# Side-chain substitutions in a minibinder for toxin CcdB

The target was toxin CcdB from Betaproteobacteria.

Target sequence: MQYDVFDNPSPRTRDTYPYVLDIQSDLLRSLPTRMVAPLAATSLAASQLPSRLCPVIPINGRKLTLVPFEAAPLDKRFLKKSIANAKNRADDIVAAMDAVISGI

Starting binder sequence: MSKEEKKEIKKLQAKLEKLLKKLPNGLDEEFLNMMAKELDGEEVEKLHEHYKKQILELAQNGDTKDKKVFKKIRKLAFYMFVLQQVSMVKELQ

Folding the sequences together gives this model.
Amino acid sequence: MQYDVFDNPSPRTRDTYPYVLDIQSDLLRSLPTRMVAPLAATSLAASQLPSRLCPVIPINGRKLTLVPFEAAPLDKRFLKKSIANAKNRADDIVAAMDAVISGI
Amino acid sequence: MSKEEKKEIKKLQAKLEKLLKKLPNGLDEEFLNMMAKELDGEEVEKLHEHYKKQILELAQNGDTKDKKVFKKIRKLAFYMFVLQQVSMVKELQ
């Protein structure tokens, strides 16, 4: 479901990006892939990123930083059980994606 | 990073910027396919990692509330987003 949060399936990046956020429209749920954006673990470096581009989103009591310029489609088979849903922050997430896409 | 690596990255940055001058009214499949032919996977990865590093340096060293700093970060973020889409097109081929 859109704005669902999943464990990052990639072992290589999981320490930096523990979770991924599903940003794909639910109208496209039959597609084999989902557009996801990583949620970075809170660190001093991540907290310096501009909030309009990289909003901080609380997930299950953790502060995570959305990194919209790392968004990529991911095979649906790698997205297991959702651990949270960030629909209550949809406006901030959409604004961040728009800031990246419209940055030309 | 060695002098040769710095020179290579500079050439790749110029190449990317030249390709992006051809950008139509949006990122379409034809444009991304063209970029995927012009940049190999290693070049895409080097550029993506380089821009990620630049964003982090600007965020750490600059005032991200400064409009000039923020505008530069957005531009680099857009470049990274395009490179990510190009990488995905290459995997489908």
């Amino acid at each position: 479901m859109q704005y669902d949060v999943f464990d990052n399936p990639s072992p290589r990046t999981r320490d930096t990006y523990p979770y991924v956020l599903d940003i794909q429209s639910d109208l496209l749920r039959s597609l084999p892939t989902r557009m996801v954006a990583p949620l970075a673990a809170t660190s001093l470096a991540a907290s310096q990123l501009p909030s309009r581009l990289c909003p901080v989103i609380p997930i299950n009591g953790r502060k995570l930083t959305l990194v919209p310029f790392e968004a990529a489609p991911l095979d649906k088979r790698f997205l297991k059980k959702s651990i949270a849903n960030a629909k209550n922050r949809a406006d901030d997430i959409v604004a961040a994606m728009d800031a990246v896409i419209s940055g030309i | 990073m060695s002098k040769e690596e710095k020179k290579e990255i500079k050439k790749l940055q110029a190449k990317l910027e030249k390709l992006l001058k051809k950008l139509p009214n949006g990122l379409d499949e034809e444009f991304l396919n063209m970029m995927a032919k012009e940049l190999d996977g290693e070049e895409v990865e080097k550029l993506h990692e380089h821009y990620k590093k630049q964003i982090l340096e600007l965020a750490q060293n600059g005032d991200t509330k400064d409009k000039k700093v923020f505008k530069k970060i957005r531009k680099l973020a857009f470049y990274m987003f395009v490179l990510q889409q190009v990488s995905m097109v290459k995997e489908l081929q």

All structures and binding changes here were computed from predicted interfaces, and none was measured.

## Design 1: Arg74 to Ala

Arg74, in the binder's fourth helix, hydrogen-bonded to the backbone of target Ala99 and packed against Ala99 and Gly103. Substituting Ala weakened predicted binding, and the starting design remained the running best. The variant could not be placed reliably on the target; a methyl group probably lacked the reach for this helical patch.

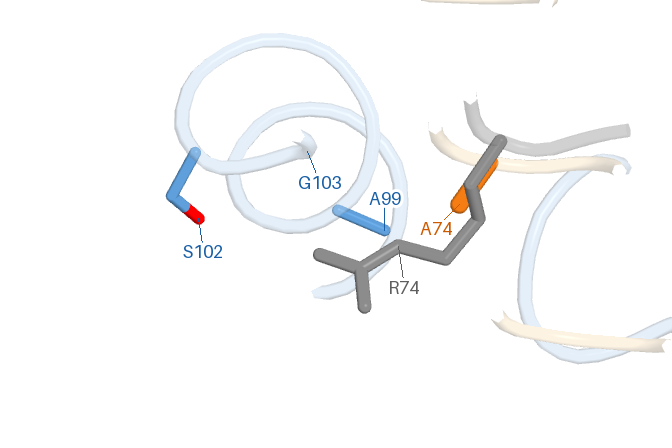
Arg74 to Ala near target Ala99, Ser102 and Gly103, with the old side chain gray, the new one orange and target residues blue. Dashes in these pictures mark polar contacts in a single prediction; some don't hold up in repeat predictions, and the text doesn't count them.

## Design 2: Phe78 to Tyr

Binder Phe78, one turn further along, lay against target Ile101 and Ile104. According to the model, Tyr likely had little effect on binding, and it was not kept. The binding geometry was uncertain, leaving the added hydroxyl's role unknown.

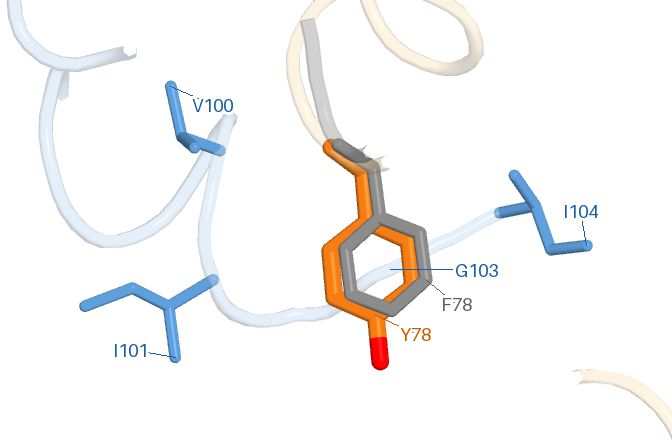
Phe78 to Tyr near target Val100, Ile101 and Ile104.

## Design 3: Met80 to Tyr

Met80, also in the binder's fourth helix, touched Phe69 in a target loop. With Tyr, the modelled association seemed to hold, and Met stayed. The ring reached both Phe69 and Glu70 of the target, but binder His48 lost its hydrogen bond to Glu70, perhaps cancelling any gain.

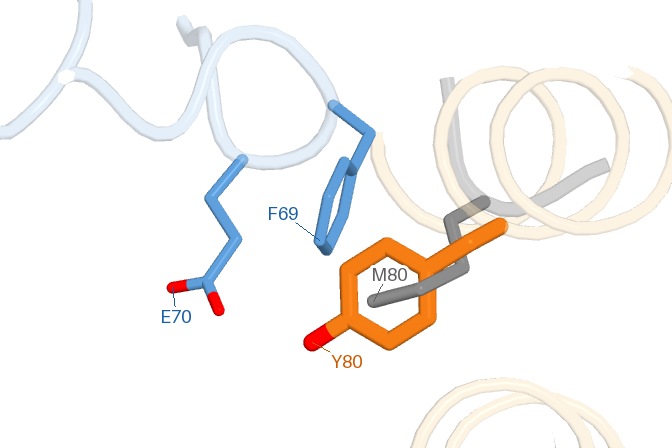
Met80 to Tyr beside target Phe69 and Glu70.

## Design 4: Ala77 to Arg

Binder Ala77 also rested on target Phe69. Carrying Arg there, the binder formed a weaker predicted interaction than the running best, so Ala was retained. No dependable complex emerged. A long, charged side chain probably fitted poorly into this close, nonpolar contact.

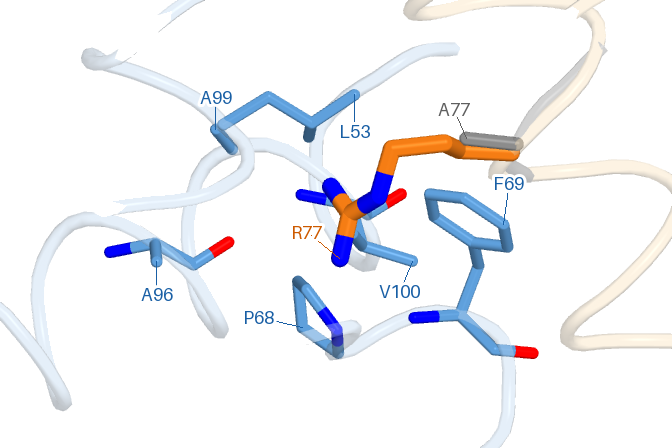
Ala77 to Arg, overlaid on the earlier design's pose, near target Leu53, Phe69 and Val100.

## Design 5: Met80 to Ile

Binder Met80, against target Phe69, was next replaced by Ile. Interaction with the target was predicted to be favoured, and this became the running best. Ile kept the same partner, so the contacts did not explain the gain; a compact, less flexible hydrophobic side chain may have settled more easily against the ring.

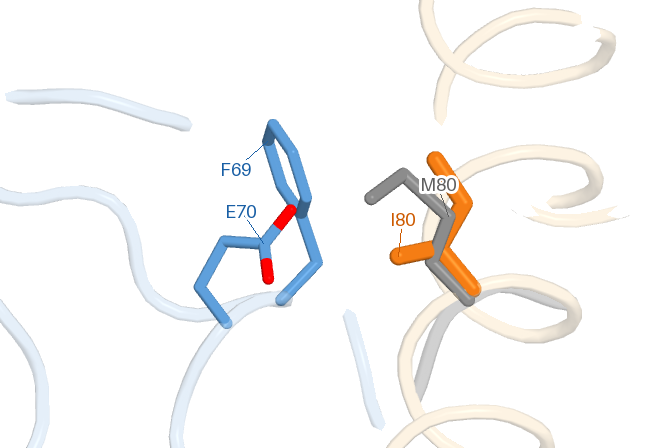
Met80 to Ile beside target Phe69 and Glu70.

## Design 6: Gln84 to Lys

Gln84, in the binder's fourth helix, hydrogen-bonded to the backbone of target Glu70 and touched Ala72. Substituting Lys yielded a tighter predicted binder and was carried forward. Lys packed against both residues and formed a salt bridge with Glu70. That charge pairing plausibly outweighed the loss of the hydrogen bond and of two other contacts, binder Ala59 with target Gln48 and binder Met88 with target Pro73.

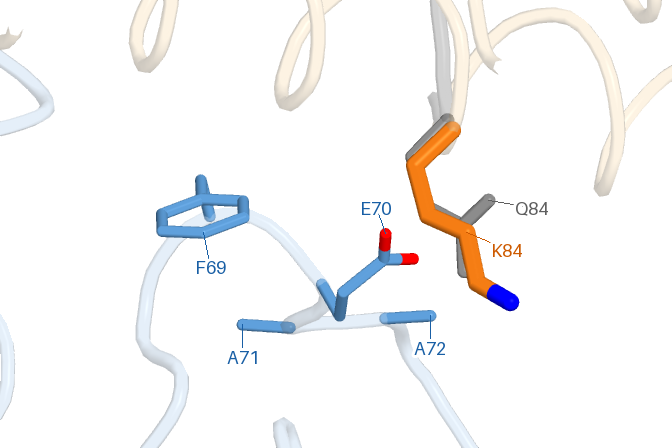
Gln84 to Lys near target Glu70, Ala71 and Ala72.

## Design 7: Glu4 to Lys

Glu4, in the binder's first helix, had no lasting contact with the target. Changing it to Lys had essentially no effect on computed binding and was not adopted. Lys found no partner either, presumably being too distant for the charge reversal to matter.

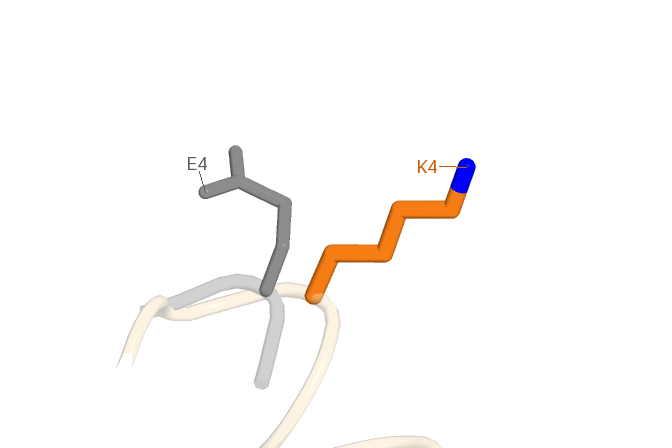
Glu4 to Lys, with no target residue close enough to draw.

## Design 8: Arg74 to Lys and Ile80 to Lys

In the running best, binder Arg74 hydrogen-bonded to the backbone at target Ala99 and Ser102, while Ile80 touched target Phe69. The model indicated that Lys at both positions likely diminished binding greatly, and the pair was discarded.

Lys74 kept its packing on target Ala99 and Gly103 but made neither hydrogen bond. Lys80 formed a salt bridge with target Glu70, while binder His48 lost its bond to that residue. A charge against Phe69 may have been costly, though the two substitutions could not be separated.

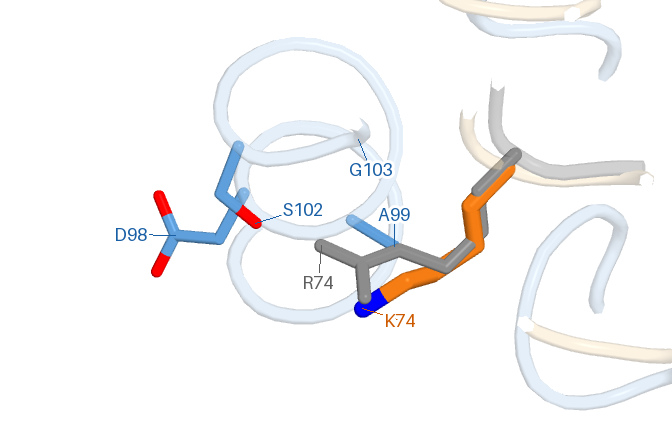
Arg74 to Lys near target Ala99, Ser102 and Gly103.

## Design 9: Phe78 to Met

Binder Phe78 still packed against target Ile101 and Ile104. With Met, the predicted association seemed to deteriorate, and Phe stayed. Met reached only Ile104, and binder Ala77 lost target Leu53, although the Ala59 and Met88 contacts lost in design 6 returned. The binder may have shifted unfavourably, but the contacts gave no clear cause.

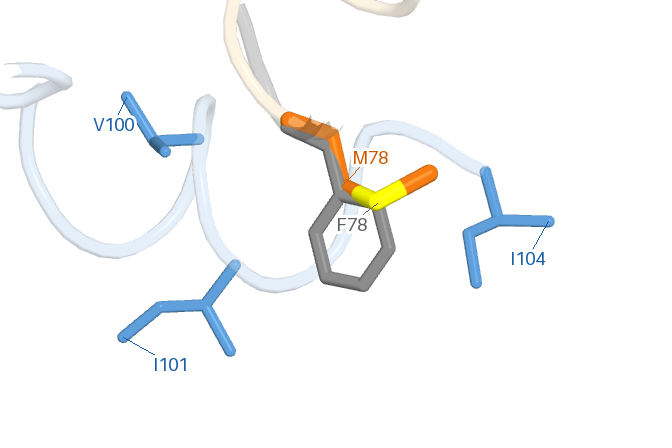
Phe78 to Met near target Val100, Ile101 and Ile104.

## Design 10: Ile55 to Phe, Lys84 to Phe and Gln85 to Met

Ile55, in the binder's third helix, grazed target Leu49 and Phe69. Binder Lys84 paired with target Glu70, and Gln85 hydrogen-bonded to the backbone of target Ala71. Carrying Phe55, Phe84 and Met85, the binder formed a far weaker predicted interaction than the running best, and all three were dropped. The model found no convincing arrangement. Removing two polar links to one loop was a plausible cause, though crowding by Phe55 could also have contributed.

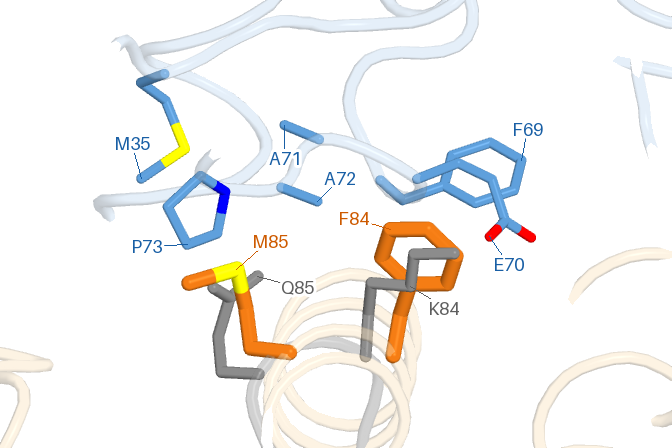
Lys84 to Phe and Gln85 to Met near target Glu70, Ala71 and Ala72.

## Design 11: Met88 to Val

Met88, late in the binder's fourth helix, now touched target Ala72. Under the Val variant, the modelled interaction was favoured, making it the running best. Val packed against target Pro73 instead, its short, branched side chain perhaps suiting the proline ring at this strand.

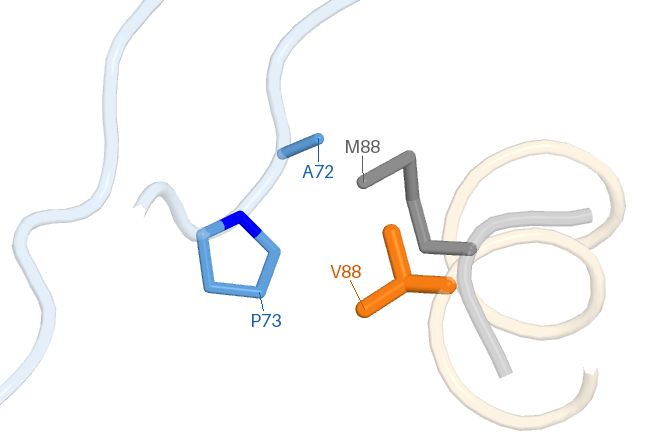
Met88 to Val beside target Ala72 and Pro73.

## Design 12: Phe70 to Val and Lys75 to Arg

Phe70, in the binder's fourth helix, lay on target loop residues Pro50 and Arg52, while binder Lys75 brushed target Gly103. Val70 with Arg75 yielded a looser predicted binder, and neither was kept.

Val only skimmed Pro50, and Arg75 had no steady partner. Binder Ile55, Gln60 and Ile73 gained contacts, but Thr64 lost target Pro50, and Arg74 lost target Ser102 and Gly103. Losing the aromatic ring seemed the likelier cause, although it was not tested alone.

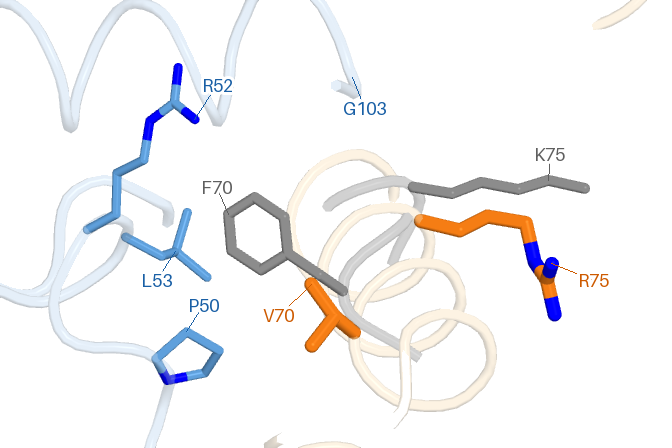
Phe70 to Val and Lys75 to Arg near target Pro50, Arg52 and Gly103.

## Design 13: Glu57 to Ser, Arg74 to Lys and Phe78 to Gly

Glu57, in the binder's third helix, had no steady target contact. Binder Arg74 engaged target Ala99, Ser102 and Gly103, and Phe78 covered target Ile101 and Ile104. Together, Ser57, Lys74 and Gly78 improved predicted binding and were carried forward.

Ser57 made no lasting contact, Lys74 packed only on Ala99, and Gly78 scarcely met the target. However, binder Val82 gained target Ile104, and Ile55 gained target Phe69. Removing the ring may have let the helices reseat, but no single substitution could be credited. Lys74 was evidently tolerable here, which cast more suspicion on Lys80 in design 8.

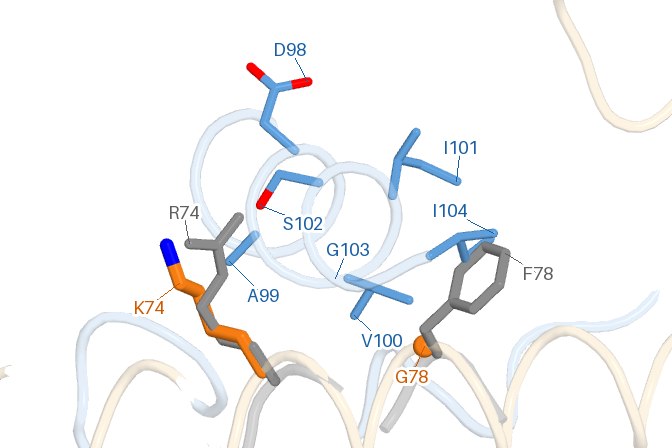
Arg74 to Lys and Phe78 to Gly near target Ala99, Val100, Gly103 and Ile104.

## Design 14: Ile73 to Met and Lys74 to Arg

In the binder's fourth helix, Ile73 touched target Pro50 and Lys74 touched target Ala99. By the model's estimate, Met73 with Arg74 likely left binding about the same, and the running best stood. Met retained Pro50, and Arg added a hydrogen bond to target Ser102. This may have been offset by binder Ile55 losing target Leu49 and Phe69, and Lys84 losing its salt bridge.

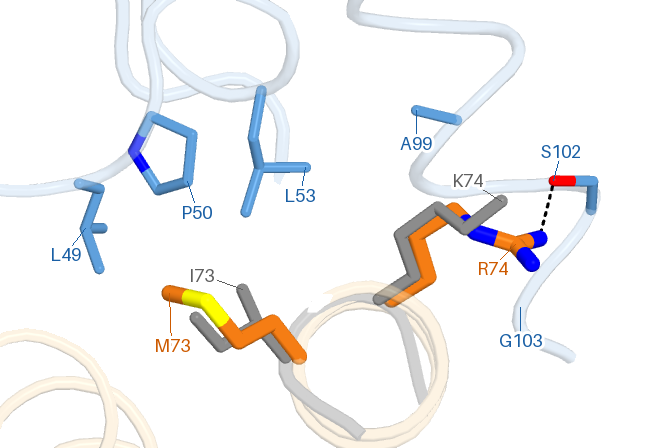
Ile73 to Met and Lys74 to Arg near target Pro50, Ala99 and Ser102.

## Design 15: Asn25 to Gly and Ile73 to Leu

Asn25 sat in a binder loop without steady target contact, while Ile73 rested on target Pro50. With Gly25 and Leu73, the computed association seemed to improve, giving a new running best. Gly25 stayed off the target, Leu kept Pro50, and binder Lys52 gained a salt bridge with target Glu70. A small repositioning may have allowed that pairing, though either substitution could have been responsible.

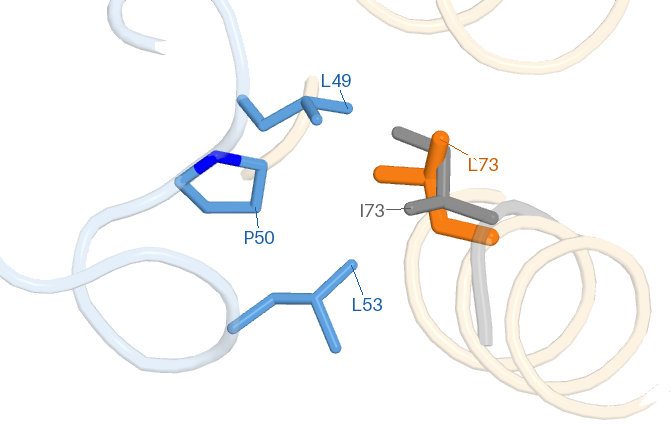
Ile73 to Leu near target Leu49, Pro50 and Leu53.

## Design 16: Leu56 to Phe

Leu56, in the binder's third helix, packed against target Ala45 and Leu49. Carrying Phe, the binder formed a predicted interaction roughly matching that of the running best, so Leu stayed. The ring kept both partners, while binder Phe81 lost target Ile104. Extra bulk apparently offered no net benefit.

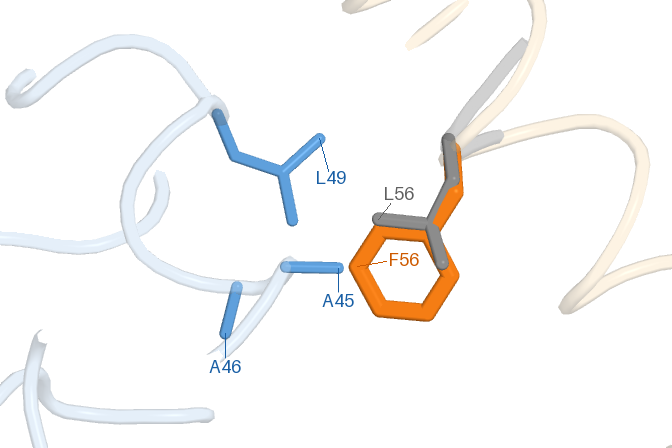
Leu56 to Phe near target Ala45, Ala46 and Leu49.

## What the predictions favoured against CcdB

Design 15 was the best overall, with a confidently modelled interface and far better predicted binding than the start. It carried Gly25, Ser57, Leu73, Lys74, Gly78, Ile80, Lys84 and Val88.

Final binder sequence: MSKEEKKEIKKLQAKLEKLLKKLPGGLDEEFLNMMAKELDGEEVEKLHEHYKKQILSLAQNGDTKDKKVFKKLKKLAGYIFVLKQVSVVKELQ

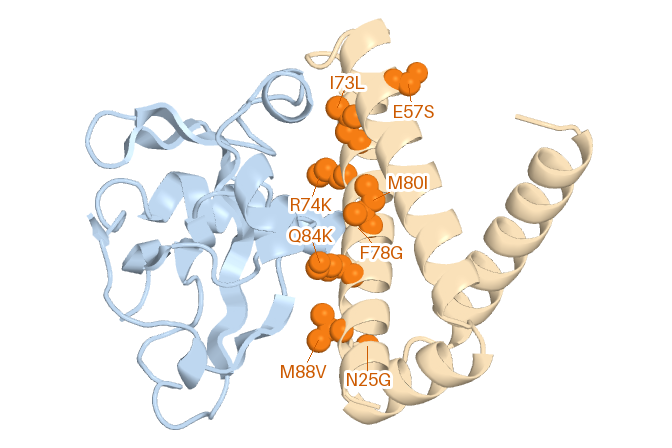
The final complex, with the target pale blue, the binder pale orange and side chains that differ from the start as orange spheres.

The predictions favoured hydrophobic side chains around target Phe69, supplied by binder Ile55, Ala77, Ile80 and Phe81, with a small residue at 77 and a compact one at 80. Binder Leu56, Phe70 and Leu73 covered the target stretch from Ala45 to Arg52, and Val88 suited target Pro73.

Target Glu70 was best met by polar and positive partners, namely binder His48, Lys52 and Lys84, with Gln85 bonding to the neighbouring Ala71 backbone. Against the target's terminal helix, a long Lys or Arg served at binder position 74. Gly at 78 was accommodated alongside other changes, with binder Phe81 and Val82 covering target Ile104.

The models argued against Ala74, Arg77 and Met78 in the binder. Less certainly, since these came only in combination, they also disfavoured a charge at 80, a smaller residue at 70, and nonpolar replacements at 84 and 85.